# Side-chain changes in a minibinder for a RidA family protein

The target, a RidA family protein from Bacteroidota: MTRIGVWVCFVLFLFTTSACNNNNDRKEYSDQKSTGAKHKWHWDNEHRQNEDAGYAQVVKVGNMLYISGIPTEDLSPKGIDQVYRALGKCLMANGASFADVVKETLYTTDIETMKKYNDVRKKFYKGDFPAATWVQISRLYEPDCKLEVELIAQLTDGK

The starting binder, 64 residues long: PIPFEDLSEETLRRLYAALMREHGLEPEDGNALDDFDEDDAAFLKQMYGLMSDETIERLAAQIQ

Structure prediction before any mutation:
Amino acid sequence: MTRIGVWVCFVLFLFTTSACNNNNDRKEYSDQKSTGAKHKWHWDNEHRQNEDAGYAQVVKVGNMLYISGIPTEDLSPKGIDQVYRALGKCLMANGASFADVVKETLYTTDIETMKKYNDVRKKFYKGDFPAATWVQISRLYEPDCKLEVELIAQLTDGK
Amino acid sequence: PIPFEDLSEETLRRLYAALMREHGLEPEDGNALDDFDEDDAAFLKQMYGLMSDETIERLAAQIQ
């Protein structure tokens, strides 16, 4: 049996999750008492991330979101834009936006190209920039990937 | 609101585009309607289950 696509950069857009529980009240009181509990979010097919690969796309602890890196093979402006739009969906599904991001870590095999196209990522923050680390590395987990970006966000004000 | 499974593909595409636009995630070339795929539909389904009826109806009003 072949486990296909779990490890490639574009696989992230193929994942699904079962999400749609009718949790009418978000378990407001019990969740408050368990502020240290982890709440996990996955793309559509959580079995690929959780069971096959062994990670969650987003982990929420209290009001903090820890967002797993979104990779790409494509360092063109379009490829970078797609990474940040995917990060935006992770934020949105967990009640956040780029305004809530407090830390960005960017790993790339080609830092000079990322400097050249910096405006592509800057647009998502609308001038409200997070703490950031940008580093060139020799390779990502999948050898064809050239960029991976992870975020930490903080929910505020009724989130 | 209409159950997600009863929405036409055209309505799904338009709701997705409206949701992305509201959150500043719509592609600049405006091709969200043409690029809508299974992953986008799955994401929309997740969001449809999380949104209030009021939010769903507000988005639906924007597409018509």

The site centers on a target helix bearing Arg85, Gly88, Lys89, Met92 and Ala93, flanked by Trp41, Trp43, Lys123 and Phe124. The binder meets it with its first two helices and their connecting loop. All structures are computed, and every binding outcome is a prediction drawn from them, not a measurement.

## 1. Pro27Tyr + Asp40Tyr

Binder Pro27, in the loop, rests against target Arg85, while Asp40, in helix 2, forms a salt bridge with target Lys89. Compared with the starting design, this mutant shows a large predicted loss of affinity. No reliable pose emerges. Tyrosine cannot supply the salt bridge, although either change could be responsible.

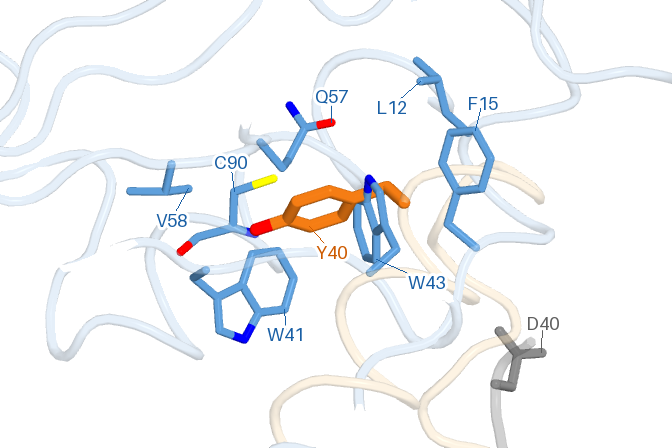
Asp40Tyr overlaid on the earlier pose near target Trp41 and Trp43, with the old side chain gray, the new one orange and target residues blue. These views use one predicted model apiece and draw its polar contacts as dashes; the text follows the consensus of the predictions, so the two can differ.

## 2. Met20Trp + His23Asn

Both positions lie in binder helix 1, against target Met92. With these changes, the binder is predicted to bind far more loosely. Trp20 reaches target Arg85, Gly88, Lys89 and Met92, and Asn23 still meets Met92. However, the pose shifts, binder Tyr16 loses its hydrogen bond to Lys89, and Leu25 leaves Gly88 and Lys89. The bulky indole may displace its neighbors.

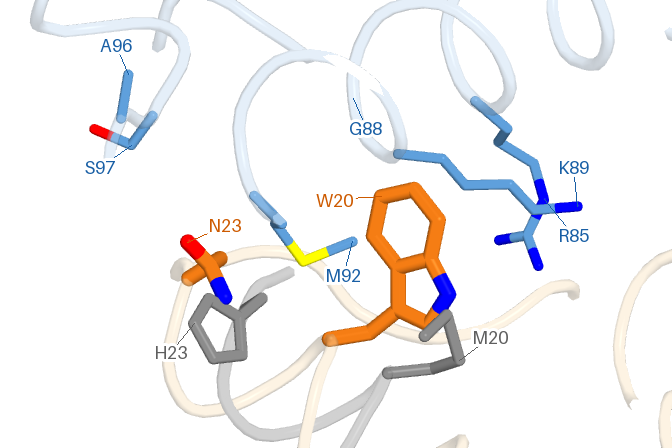
Met20Trp + His23Asn with target Arg85, Gly88, Lys89 and Met92.

## 3. His23Trp + Gln46Ser

Binder His23 contacts target Met92; Gln46, in helix 2, lies against target Trp41 and hydrogen-bonds to the His42 backbone. Predicted affinity decreases sharply, and the binder's placement becomes uncertain. Tryptophan may crowd Met92, or serine may be too short to replace glutamine.

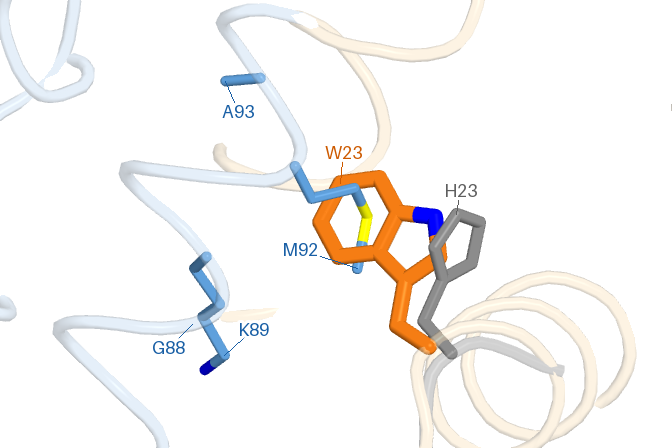
His23Trp overlaid on the earlier pose near target Lys89 and Met92.

## 4. Leu19Gly + Asp39Glu

Binder Leu19, in helix 1, touches target Met92, while Asp39, in helix 2, has no steady partner. Modelled binding suffers greatly, and no dependable complex results. Glycine is the likelier cause, since it removes a hydrophobic side chain and tends to destabilize helices.

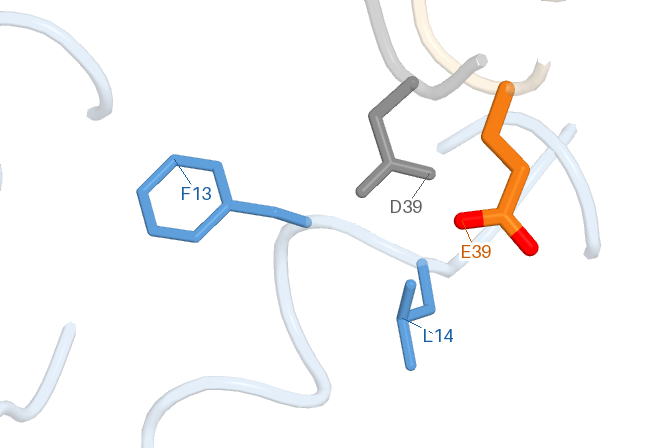
Asp39Glu overlaid on the earlier pose near target Phe13 and Leu14.

## 5. Glu28Ile + Asp34Glu + Phe36Tyr

In the binder loop, Glu28 forms a salt bridge with target Lys123; Asp34 and Phe36 make no lasting target contact. Compared with the starting design, the mutant shows a predicted gain in affinity, and all three changes are carried forward.

Ile28 settles against target Asp81 and Val120, and its backbone hydrogen-bonds to Asp81. Positions 34 and 36 stay clear of the target, and binder Phe43 loses contact with target Ala93. Nonpolar packing at position 28 plausibly outweighs the salt bridge, but this change is not tested alone.

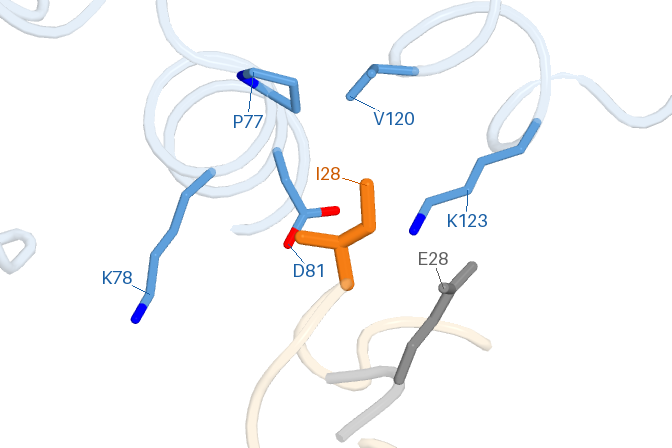
Glu28Ile with target Asp81, Val120 and Lys123.

## 6. Tyr16Trp + Leu25Glu

Binder Tyr16, in helix 1, hydrogen-bonds to target Lys89, and loop residue Leu25 nestles among target Arg85, Gly88, Lys89 and Phe124. Once changed, the binder is expected to bind much more loosely. Its pose is unresolved. Tryptophan lacks the tyrosine hydroxyl, and glutamate may bury a charge where leucine fits.

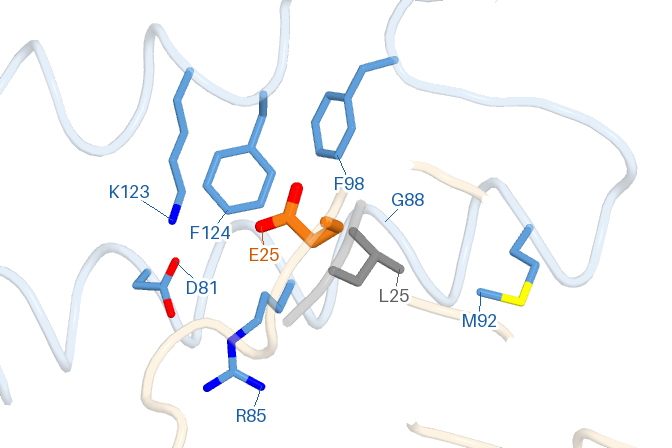
Leu25Glu overlaid on the earlier pose near target Arg85, Gly88 and Phe124.

## 7. Leu19Pro + Phe43Leu

Binder Leu19 meets target Met92, and Phe43, in helix 2, sits among target Trp41, Trp43, Lys89 and Met92. Relative to the best design so far, computed affinity decreases steeply, with no trustworthy pose. Proline probably distorts helix 1, and leucine may fill the aromatic pocket poorly.

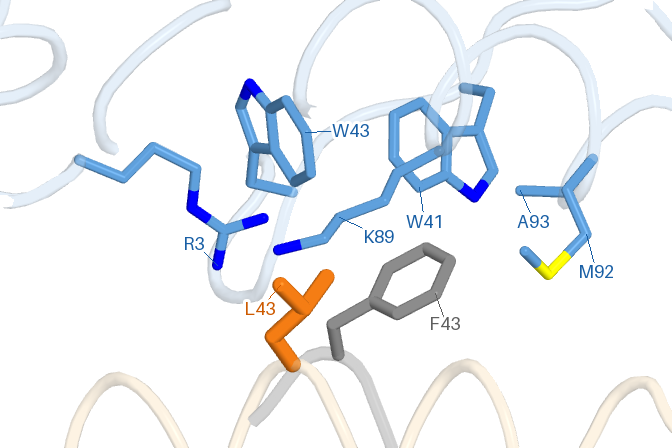
Phe43Leu overlaid on the earlier pose near target Trp41, Trp43 and Met92.

## 8. Leu33Glu

Binder Leu33 lies in the loop, without steady target contact. Predicted binding improves, and the change is kept. Glu33 has no stable partner either, so contacts do not explain the gain.

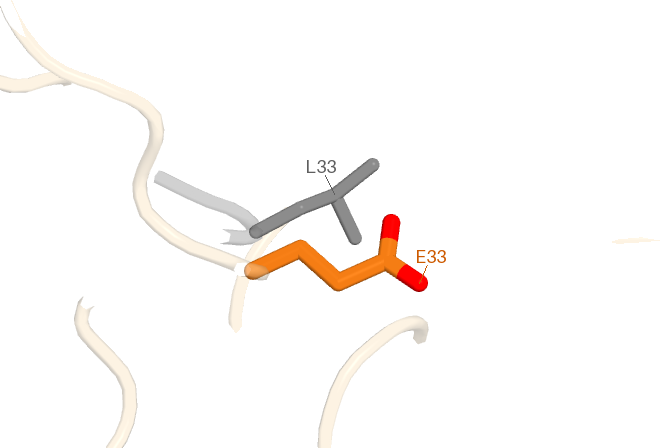
Leu33Glu, with no target residue close enough to draw.

## 9. His23Tyr + Leu25Glu + Glu26Ile

Binder His23 contacts target Met92, Leu25 occupies the patch by Gly88 and Phe124, and loop residue Glu26 grazes Asp81 and Arg85. Compared with the best design so far, the mutant shows a large predicted loss of affinity. It cannot be placed reliably. Leu25Glu, shared with mutant 6, is a suspect, though never isolated.

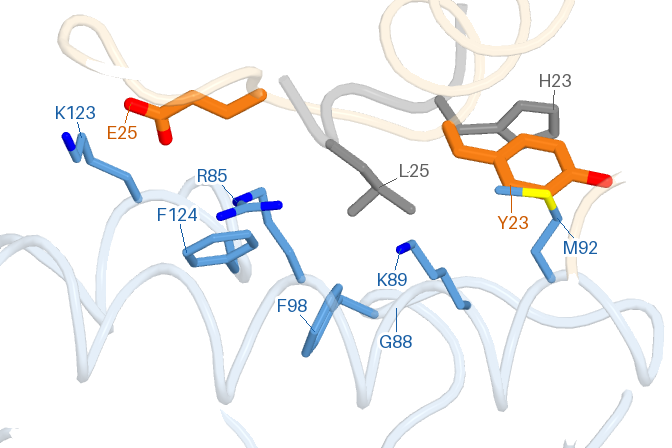
Leu25Glu + His23Tyr overlaid on the earlier pose near target Gly88, Met92 and Phe124.

## 10. Pro27Ser + Ile28Leu

Binder Pro27 lies against target Arg85, and Ile28 touches and hydrogen-bonds to target Asp81. With this pair, the binder is predicted to bind more loosely. Leu28 keeps both interactions and adds target Pro77, but Ser27 only skims Asp81 and Arg85. Binder Leu25 trades packing against Arg85 for a backbone hydrogen bond to it. Losing proline may slacken the loop.

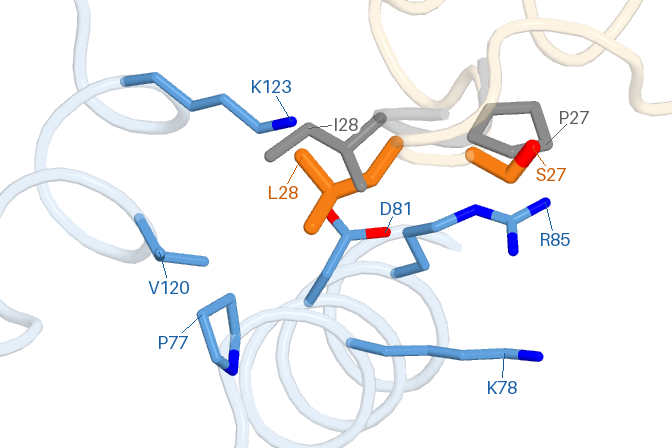
Pro27Ser + Ile28Leu with target Pro77, Asp81 and Arg85.

## 11. Glu10Ala + Ala60Leu

Neither binder Glu10, in helix 1, nor Ala60, in helix 3, touches the target consistently. Predicted affinity increases, and both changes are retained. The new side chains also stay off the target, and binder Gln46 loses a hydrogen bond to the target's Trp43 backbone. Contacts leave the gain unexplained.

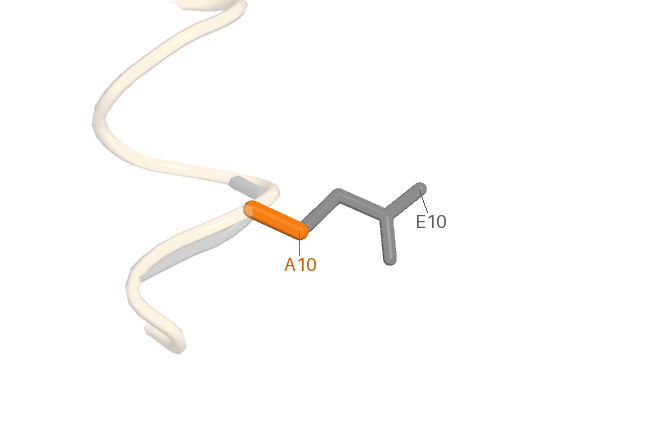
Glu10Ala, with the old binder overlaid on the new pose and no target residue close enough to draw.

## 12. Glu26Phe + Ile28Val + Asp29Thr

In the binder loop, Glu26 brushes target Asp81 and Arg85, Ile28 engages Asp81 and Val120, and Asp29 contacts Lys78. Computed binding suffers badly. Val28 still meets Asp81 but loses Val120 and the backbone hydrogen bond, while Phe26 and Thr29 only graze Arg85 and Lys78, respectively. The pose shifts, and binder Gln46 loses a hydrogen bond it had formed with target Trp41. Valine may be too short, and threonine lacks a charge to complement Lys78.

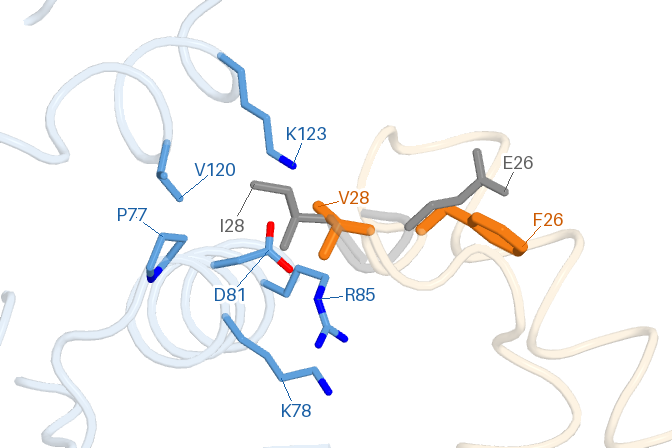
Glu26Phe + Ile28Val with target Asp81, Arg85 and Val120.

## 13. Gly24Leu + Pro27Asp

Binder Gly24, just past helix 1, lightly touches target Phe124, and Pro27 now only skims Asp81 and Arg85. Against the best design so far, the mutant shows a large predicted loss of affinity. No convincing pose is found. Glycine and proline have unusual backbone preferences, so either replacement could reshape the loop.

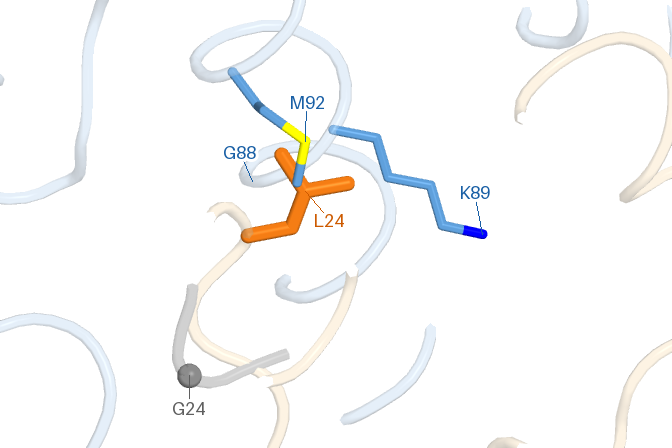
Gly24Leu overlaid on the earlier pose near target Gly88, Lys89 and Met92.

## 14. Gln46Val

Binder Gln46 lies against target Trp41 and hydrogen-bonds to it. With valine here, the binder is expected to bind more loosely. Val46 makes only marginal contact with target Trp41 and Trp43. This single change suggests that the position needs glutamine's reach, its polar amide, or both.

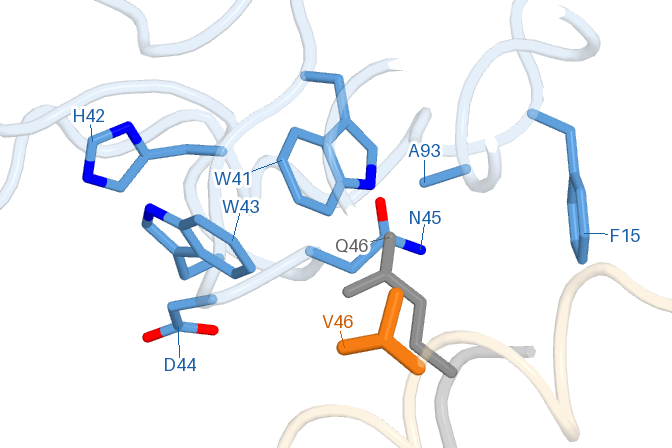
Gln46Val with target Trp41, His42 and Trp43.

## 15. Leu50Tyr

Binder Leu50, in helix 2, rests on target Ala93. Modelled affinity decreases greatly. Tyr50 leaves Ala93 and merely brushes target Asp44 and Gln49; the pose shifts, breaking the hydrogen bond from binder Gln46 to target Trp41. The ring is probably too large for this position.

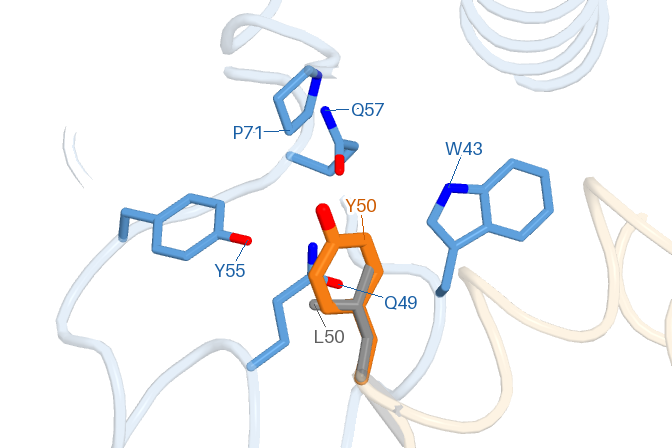
Leu50Tyr near target Trp43 and Gln49, with the old binder overlaid on the new pose.

## 16. Glu26Gln

Binder Glu26 sits at the fringe of target Asp81 and Arg85. Predicted binding is essentially unaffected, and the change is not kept. Gln26 makes the same faint contacts, suggesting that the charge matters little.

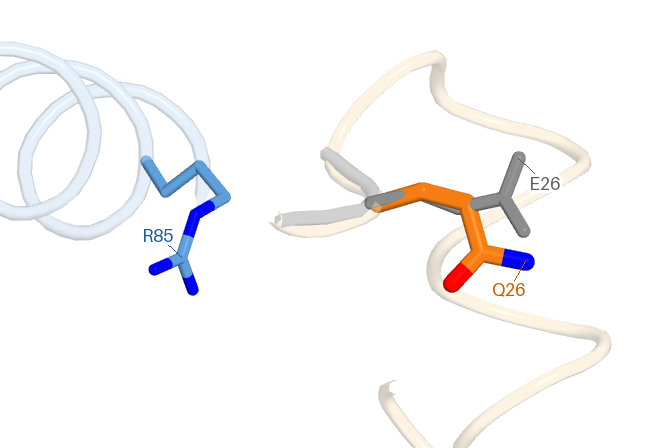
Glu26Gln beside target Arg85.

## 17. Pro27Asn + Asp39Leu + Gln46His

Binder Pro27 grazes target Asp81 and Arg85, Asp39 grazes Phe15, and Gln46 hydrogen-bonds to Trp41. Compared with the best design so far, the mutant shows a large predicted loss of affinity. Asn27 remains peripheral, Leu39 brushes target Trp43 and Asp44, and His46 instead touches Ala93 and hydrogen-bonds to its backbone. As the pose shifts, binder Phe43 leaves target Trp41, and Leu25 exchanges Arg85 for Met92. Losing the hold on Trp41 may explain part of the decline.

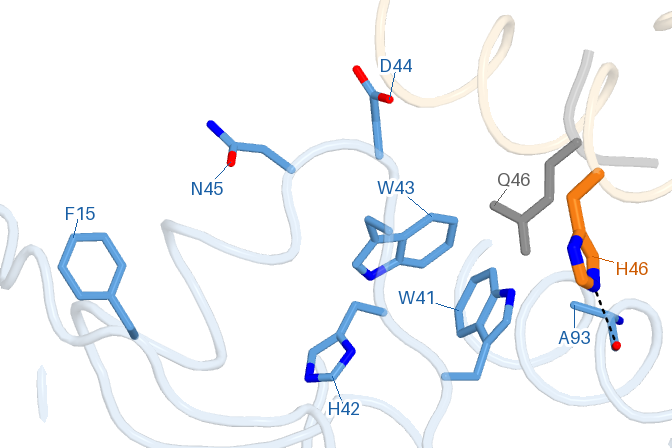
Gln46His with target Trp41, Trp43 and Ala93.

## The best design and what the target favors

Mutant 11 is the best overall: PIPFEDLSEATLRRLYAALMREHGLEPIDGNAEEDYDEDDAAFLKQMYGLMSDETIERLLAQIQ

It carries Glu10Ala + Glu28Ile + Leu33Glu + Asp34Glu + Phe36Tyr + Ala60Leu. Its modelled interface is confident, and its predicted binding far exceeds that of the starting design.

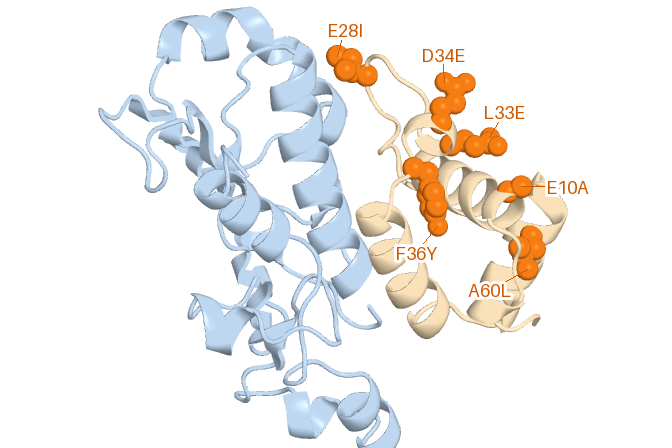
The final complex, with the target pale blue, the binder pale orange and side chains that differ from the start as orange spheres.

The predictions favor a largely hydrophobic cover for target Met92 and Ala93, from binder Leu19, Met20, His23, Met47 and Leu50, with aromatic Phe43 against target Trp41 and Trp43. Polar groups complete it: binder Tyr16 and acidic Asp40 engage target Lys89, and the Gln46 amide bonds to Trp41. In the binder loop, they favor Leu25 by target Gly88 and Phe124, Ile28 against Asp81 and Val120, and Asp29 by Lys78. Position 26 tolerates glutamine, and changes away from the interface can also help.

The clearest changes to avoid are tyrosine at binder position 50 and valine at 46. On weaker evidence from combined changes, the predictions also disfavor tryptophan at 16, 20 or 23, glycine or proline at 19, glutamate at 25, and replacing Gly24, Pro27, Asp40 or Phe43.